User: The target is a SPOR domain-containing protein from Cyanophyceae.

Target sequence: MVGNLNLDPSLTTQFSILKKGSFKSCHIYLPGLPKPVGAIAYGGRYYSCVRFYTDFDSAQRGAQRLIERGNPILLTQVPKGLILWVFEPDARVA

Starting nanobody, numbered sequentially: EVQLVESGGGLVQTGGSLRLSCTASGSISDFLMIGWYRQVPGTQYELVAGITSNGRIDYEDSVKGRFTISRDNAKNTLYLQMNSLKPEDTGMYYCAGVGLSTSISSWGQGTQVTVSS

Predicted structure:
């Protein structure tokens, strides 16, 4: 179903690809984890790292799988690739 | 920037085992994600196994059950235990990660794994 998004150029722009400086690094507590973990803050939400990808096509497929499962995601661009982040609704700032 | 140095590669027969090590110049516990990637020359890098800061561990499907990623924070070292090796596992293995500032991950020179028939 969501696979049709790859056939429409306007749908490939639905992924937010953030540049350095548009988000803030932080630490958050997640349920069930005793120590805080690294995260980013963007748009009043907190996101945890899912995976680092070396190419856009792989990152797009990973992002689409999370979106199909109802997870808000972000992509951040770094010199050697892309980082996929997932929204953590139960995060608490450390 | 944290530097990563890979070691432990070598030549091994099919069915054999190897343990790769990746030593960091800084605290390995500060990575948002750190993992092992492999490449056959002329191909894209493939994630083999990774650990995120929240403890999520991911394996590429073809290595699940055979490879185990682990870390020793006191030694700032990431490990990859590779069992039941196959010729398809042959490649250059790199340790790579993303720091807490979302700074550039470093890739070392890599360590060659060659699995003979």
């Amino acid at each position: 179903m969501v696979g049709n998004l790859n056939l429409d150029p306007s749908l490939t722009t639905q992924f937010s690809i953030l540049k350095k400086g548009s988000f803030k690094s932080c630490h958050i507590y997640l349920p069930g984890l005793p120590k805080p973990v690294g995260a980013i803050a963007y748009g009043g939400r907190y996101y945890s790292c899912v995976r680092f990808y070396t190419d856009f096509d792989s990152a797009q497929r990973g992002a689409q799988r999370l979106i199909e499962r109802g997870n808000p995601i972000l992509l951040t661009q770094v010199p050697k690739g892309l980082i996929l982040w997932v929204f953590e609704p139960d995060a608490r700032v450390a | 920037e944290v530097q990563l140095v890979e070691s432990g590669g070598g030549l091994v027969q099919t069915g054999g085992s190897l343990r790769l090590s990746c030593t960091a110049s800084g605290s390995i516990s500060d990575f948002l994600m750190i993992g092992w990637y492999r490449q056959v020359p002329g191909t894209q890098y493939e994630l083999v196994a990774g650990i995120t800061s929240n403890g999520r561990i991911d394996y590429e499907d073809s290595v699940k059950g055979r490879f185990t990623i682990s870390r020793d924070n006191a030694k700032n070292t990431l490990y990859l235990q590779m069992n039941s090796l196959k010729p398809e596992d042959t490649g250059m293995y790199y340790c790579a990660g993303v720091g807490l500032s979302t700074s550039i991950s470093s890739w070392g020179q890599g360590t060659q794994v060659t699995v003979s028939s």

Advisor: All structures and effects here are computed by modelling and comparing complexes, not measured.

User: As a first step, could V98I/L100E weaken the interaction with the target?

Advisor: Yes, it likely weakens it. In CDR3, V98 originally packs against target F52 and I83, while L100 lies against target H27 and hydrogen-bonds through its backbone to target S25. The variant cannot be placed reliably, leaving the cause unclear.

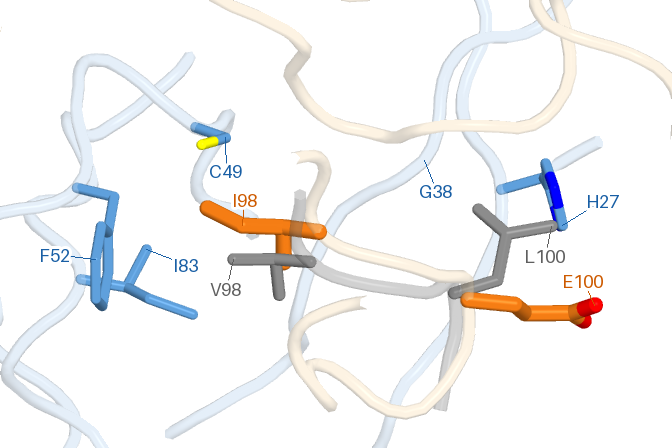
V98I/L100E near target H27, F52 and I83, with old side chains gray, new ones orange and target residues blue. These views use one predicted model apiece and draw its polar contacts as dashes; the discussion ignores those that don't recur across predictions.

User: If you tried M33Q/R56I, what would you anticipate for binding?

Advisor: Essentially no predicted change, so the starting design remains the current lead. In CDR1, Q33 adds a hydrogen bond to the backbone of target F52, which methionine only grazed. Possibly offsetting this, CDR3 loses contacts with target F23, S25 and W85. In CDR2, I56 gives up a faint touch on target V50.

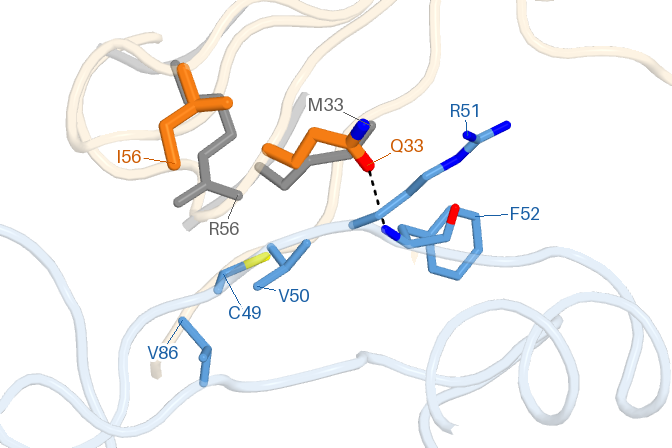
M33Q/R56I near target V50 and F52.

User: Is N54S/R56I worth pursuing?

Advisor: No, it is predicted to bind worse. N54 in CDR2 rests against target V37, but without a dependable model of the variant, its new contacts are unknown.

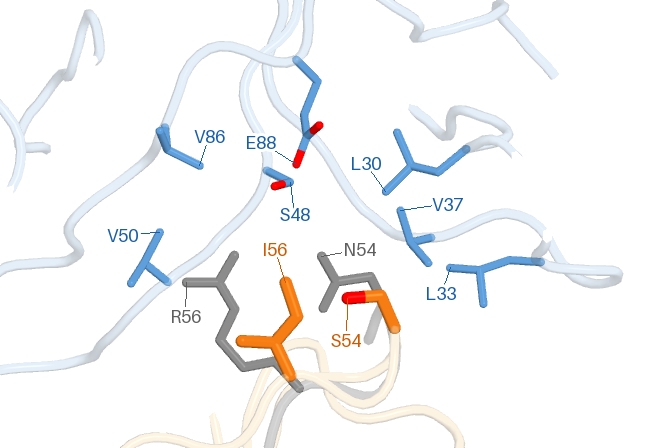
N54S/R56I near target V37 and V50.

User: Could L32Y/S103D/S105M weaken the interaction?

Advisor: Yes, it probably does. L32 in CDR1 covers target G38, C49 and W85, while the two CDR3 serines contribute little contact. The variant's placement is too uncertain to blame any one mutation.

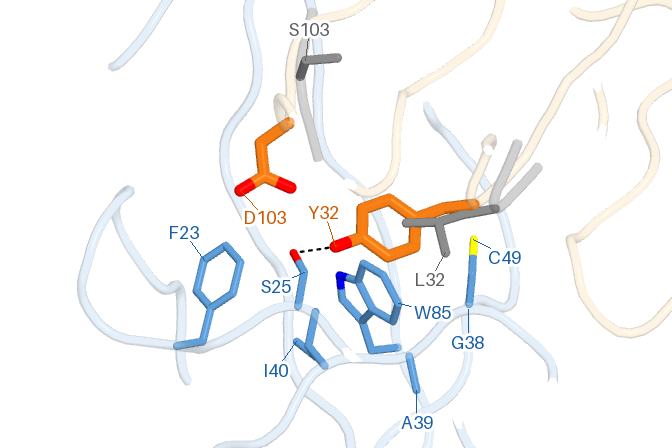
L32Y and S103D near target G38, C49 and W85.

User: What would you expect from L32Y/L100E?

Advisor: A predicted improvement, making this the current lead. Y32 keeps leucine's contacts, reaches target I83 and hydrogen-bonds to target S25, suggesting that a larger ring with a polar tip suits this patch. E100 packs against target S25 but loses leucine's backbone hydrogen bond. Both mutations appeared in losing combinations, so context seems to matter.

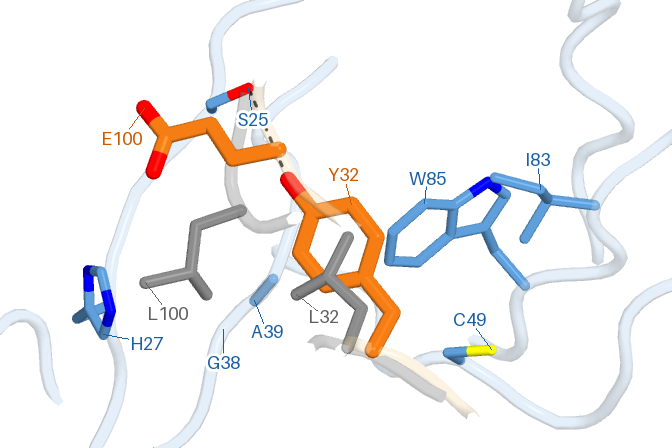
L32Y/L100E near target S25, I83 and W85.

User: Is S103D/I104F worth pursuing on top of that?

Advisor: No, modelled binding is worse. D103 trades packing on target P79 for a salt bridge with target K20. However, I104 sat against target F52 and K80, whereas F104 only brushes target P79, a loss that may outweigh the new charge pair.

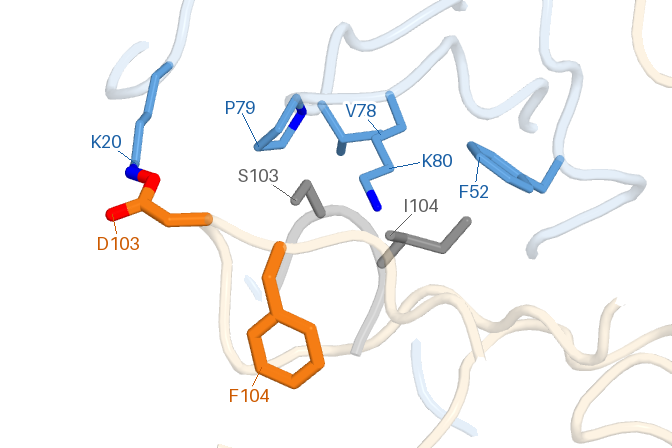
S103D/I104F near target K20, F52, P79 and K80.

User: Could N54S/S103D/I104E weaken the interaction?

Advisor: Unlikely; it should strengthen it, and it becomes the current lead. S54 stays against target V37, and D103 again pairs with target K20. E104 also abandons isoleucine's packing, but binder S105 and framework W107 now settle against target F52, perhaps compensating.

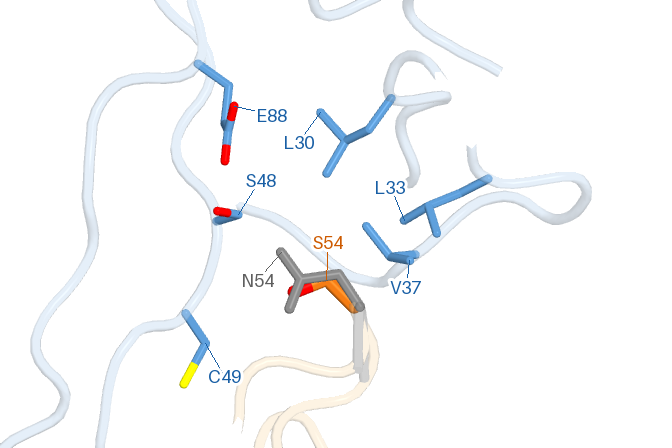
N54S near target L33 and V37.

User: What do you anticipate for Y32I/M33F/D103G?

Advisor: A large predicted decline. I32 retains the packing but cannot hydrogen-bond to target S25, and G103 has no side chain to pair with target K20. F33 meets target R51 and F52 as methionine does, so the lost polar contacts are the likelier cause.

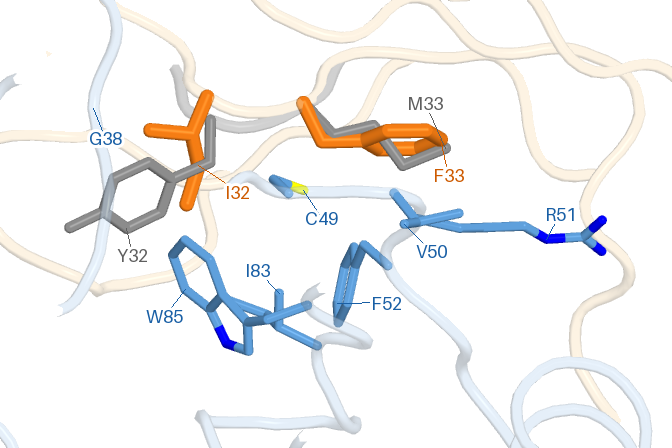
Y32I and M33F near target C49, R51, F52 and W85.

User: Is S53D/V98R/S105T worth pursuing?

Advisor: No, it is expected to bind far worse. In CDR2, D53 gains a hydrogen bond to the backbone of target G38. But R98 leaves target F52 for V78, putting a charge among hydrophobic residues, which is probably costly. Binder T105 and W107 also withdraw from target F52.

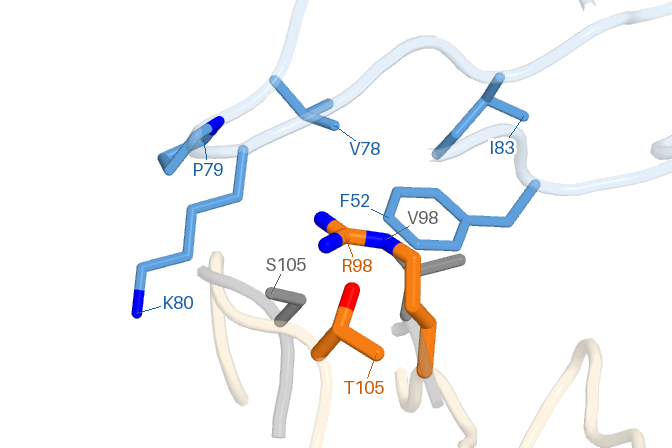
V98R and S105T near target F52, V78 and I83.

User: Could D58Y/Y59D/V98I weaken the interaction?

Advisor: Yes, it likely weakens it greatly. In CDR2, Y58 replaces a salt bridge to target R51 with packing alone, and position 59 has no lasting contact either way. I98 keeps valine's partners, but binder S105 and W107 lose target F52. The missing bridge may contribute.

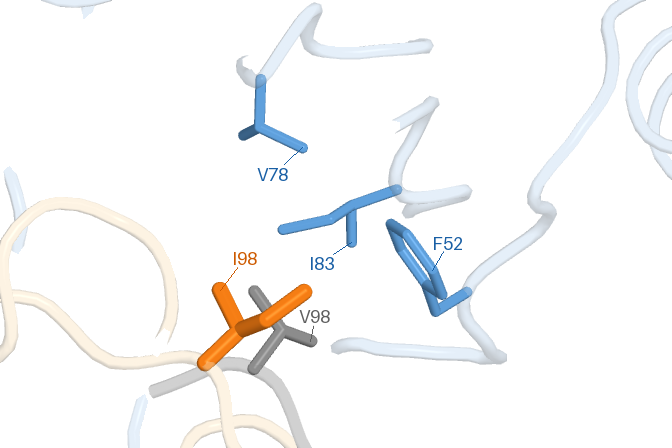
V98I near target F52 and I83.

User: What would S53G/D58H/E100S do to binding?

Advisor: Essentially nothing, by prediction, so the current lead stays. H58 also loses the bridge, but packs against target R51 and hydrogen-bonds to the backbone of target V50, so the bridge looks replaceable. S100 gives up a hydrogen bond to target H27, and position 53 remains marginal.

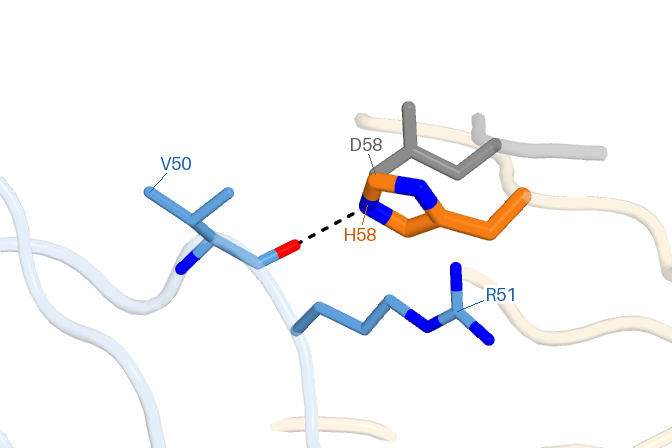
D58H near target V50 and R51.

User: Is S54Y/R56E/D103M worth pursuing?

Advisor: No, predicted binding is far worse. Y54 adds contacts with target L33 and C49, and M103 swaps target K20 for F23 and W85, while binder E104 takes over the salt bridge. E56 loses arginine's packing on target V50, and its charge may be unwelcome near target E88.

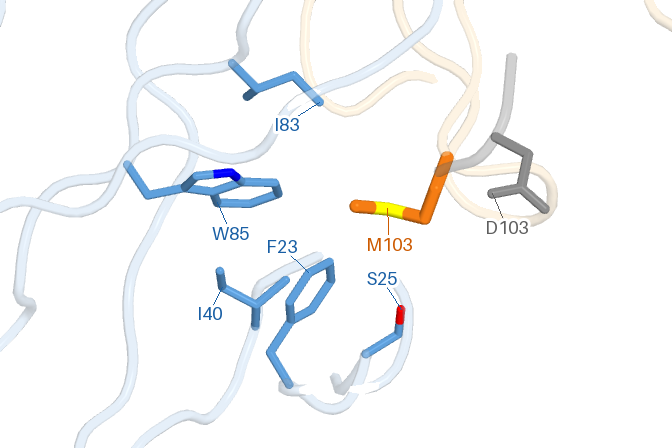
D103M near target F23 and W85, with the old binder laid onto the new pose.

User: Could V98I/G99L/S105M weaken the interaction?

Advisor: Unlikely; it should strengthen it, giving a new current lead. I98 still sits against target F52 and I83, M105 extends from target F52 to K80, and L99 makes no steady contact. Binder Y32 and framework Y37 lose hydrogen bonds, so fuller hydrophobic packing may explain the gain, though no mutation is tested alone.

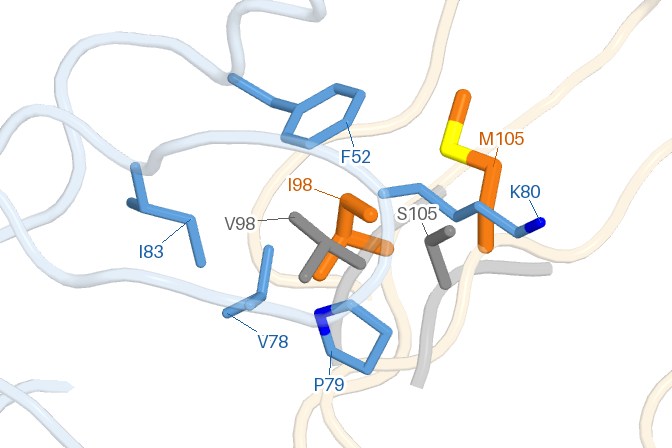
V98I and S105M near target F52, K80 and I83.

User: What would you expect from Y32N/R56D/M105F?

Advisor: A steep predicted decline, with no trustworthy binding arrangement. The mutations shrink the ring covering target C49 and W85, reverse the charge of R56, which now pairs with target E88, and stiffen the side chain against target F52 and K80. Any could matter.

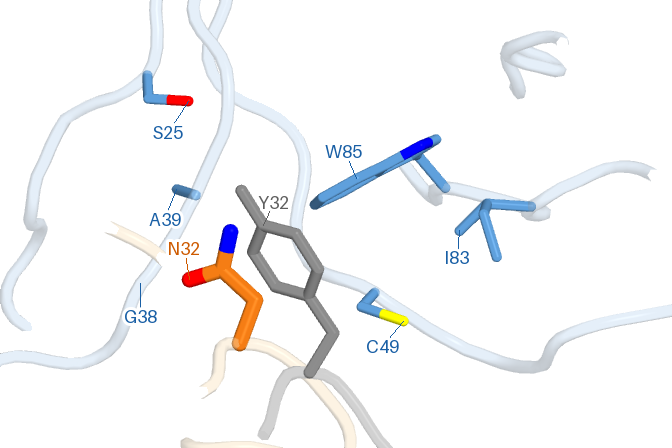
Y32N near target C49, I83 and W85.

User: Is S53D/R56Y/D103E worth pursuing?

Advisor: No, it should bind worse. D53 hydrogen-bonds to the backbone of target G38, and E103 lies against target V78, as aspartate now does. Y56 keeps target V50 and reaches V86 but forfeits the bridge to target E88, a plausible cost.

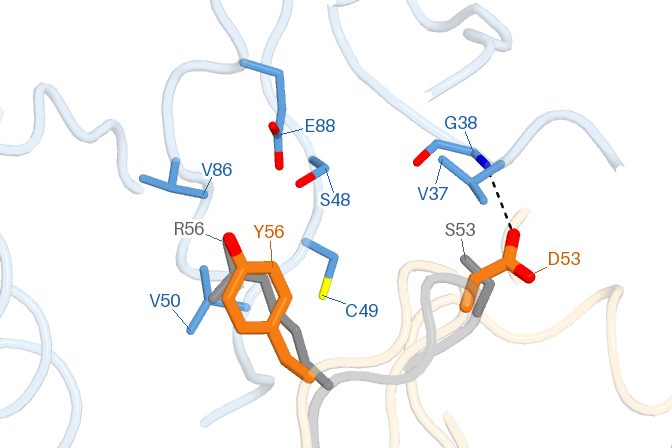
S53D and R56Y near target G38, V50, V86 and E88.

User: Could Y32L/M33Q/D103G weaken the interaction?

Advisor: Yes, the prediction is much weaker binding. L32 falls short of target I83, and G103 only skims target V78 and P79. Q33 trades packing on target F52 for a hydrogen bond to its backbone, apparently too little compensation.

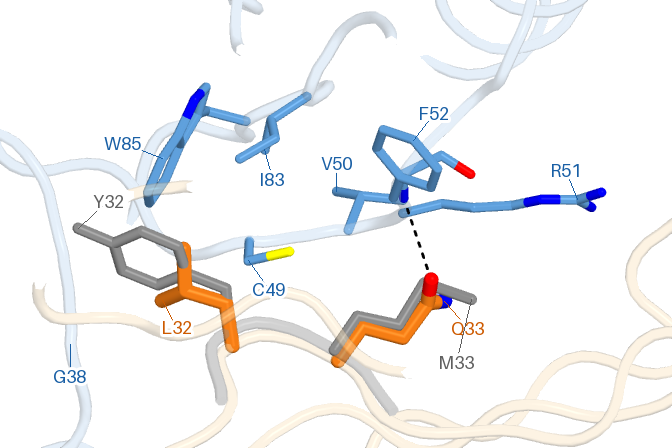
Y32L and M33Q near target F52, I83 and W85.

User: What do you anticipate for R56Y/D58E/E100L?

Advisor: A large predicted decline. These mutations alter the salt bridges to target E88 and R51 and remove the group that hydrogen-bonds to target H27. No reliable arrangement emerges to separate their effects.

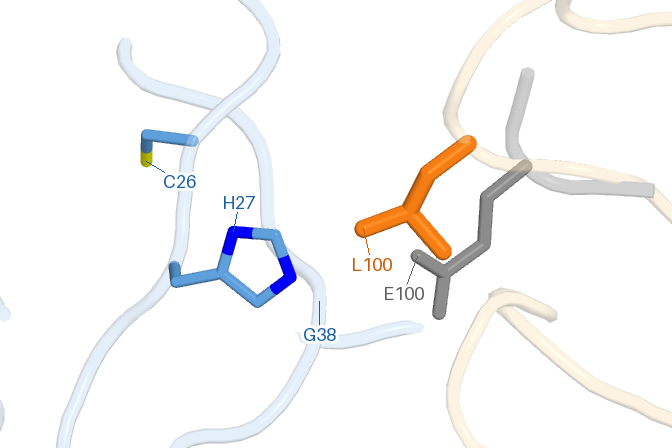
E100L near target H27.

User: Is Y32L/I98V/D103G worth pursuing?

Advisor: No, it is predicted to bind far worse. V98 keeps isoleucine's partners, while L32 again loses target I83 and G103 loosens from target V78. The recurrence points to Y32L, D103G or both.

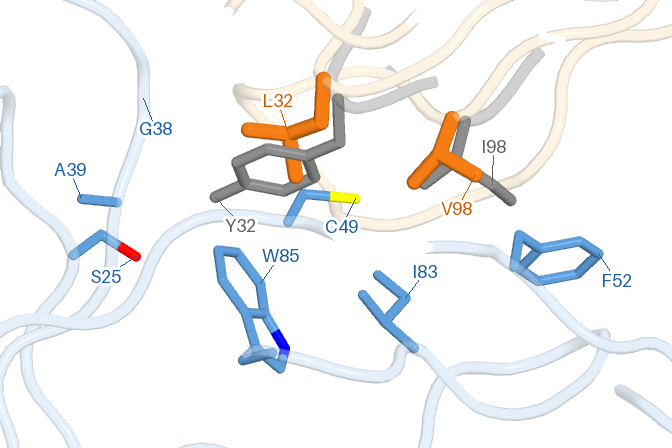
Y32L and I98V near target F52, I83 and W85.

User: Could R56L/E100S/E104Y weaken the interaction?

Advisor: Yes, probably by a lot. It removes the charge facing target E88, shortens the side chain bonding to target H27 and replaces the glutamate against target P79. The modelled complex is too uncertain to say more.

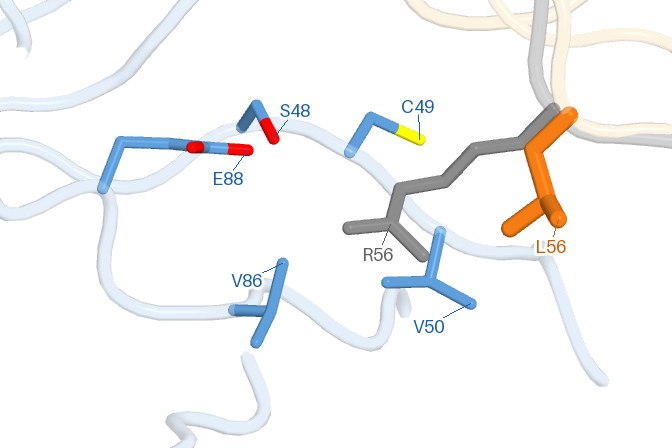
R56L near target V50 and E88.

User: Which design is best overall?

Advisor: The current lead, carrying L32Y/N54S/V98I/G99L/L100E/S103D/I104E/S105M. Its interface is confidently modelled, and it is predicted to bind far better than the start.

Final sequence: EVQLVESGGGLVQTGGSLRLSCTASGSISDFYMIGWYRQVPGTQYELVAGITSSGRIDYEDSVKGRFTISRDNAKNTLYLQMNSLKPEDTGMYYCAGILESTDEMSWGQGTQVTVSS

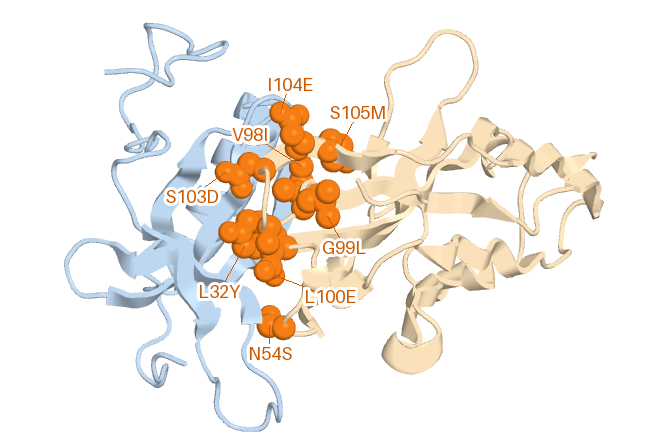
The final complex, with the target pale blue, the binder pale orange and side chains that differ from the start as orange spheres.

User: What does this target want from a binder?

Advisor: The predictions favor hydrophobic coverage of its strands: tyrosine at binder position 32 over target G38, C49, I83 and W85, with M33, I98 and M105 gathered around target F52. Around that core, they favor binder R56 opposite target E88, D58 opposite target R51, E100 by target H27, and D103 and E104 along target V78 and P79. Histidine at 58 and serine at 100 appear tolerable in one combination.

They disfavor shrinking binder Y32, arginine at 98, an acid at 56 and glycine at 103. Because every step combines mutations, these preferences are inferences, and an added hydrogen bond or salt bridge does not guarantee better predicted binding.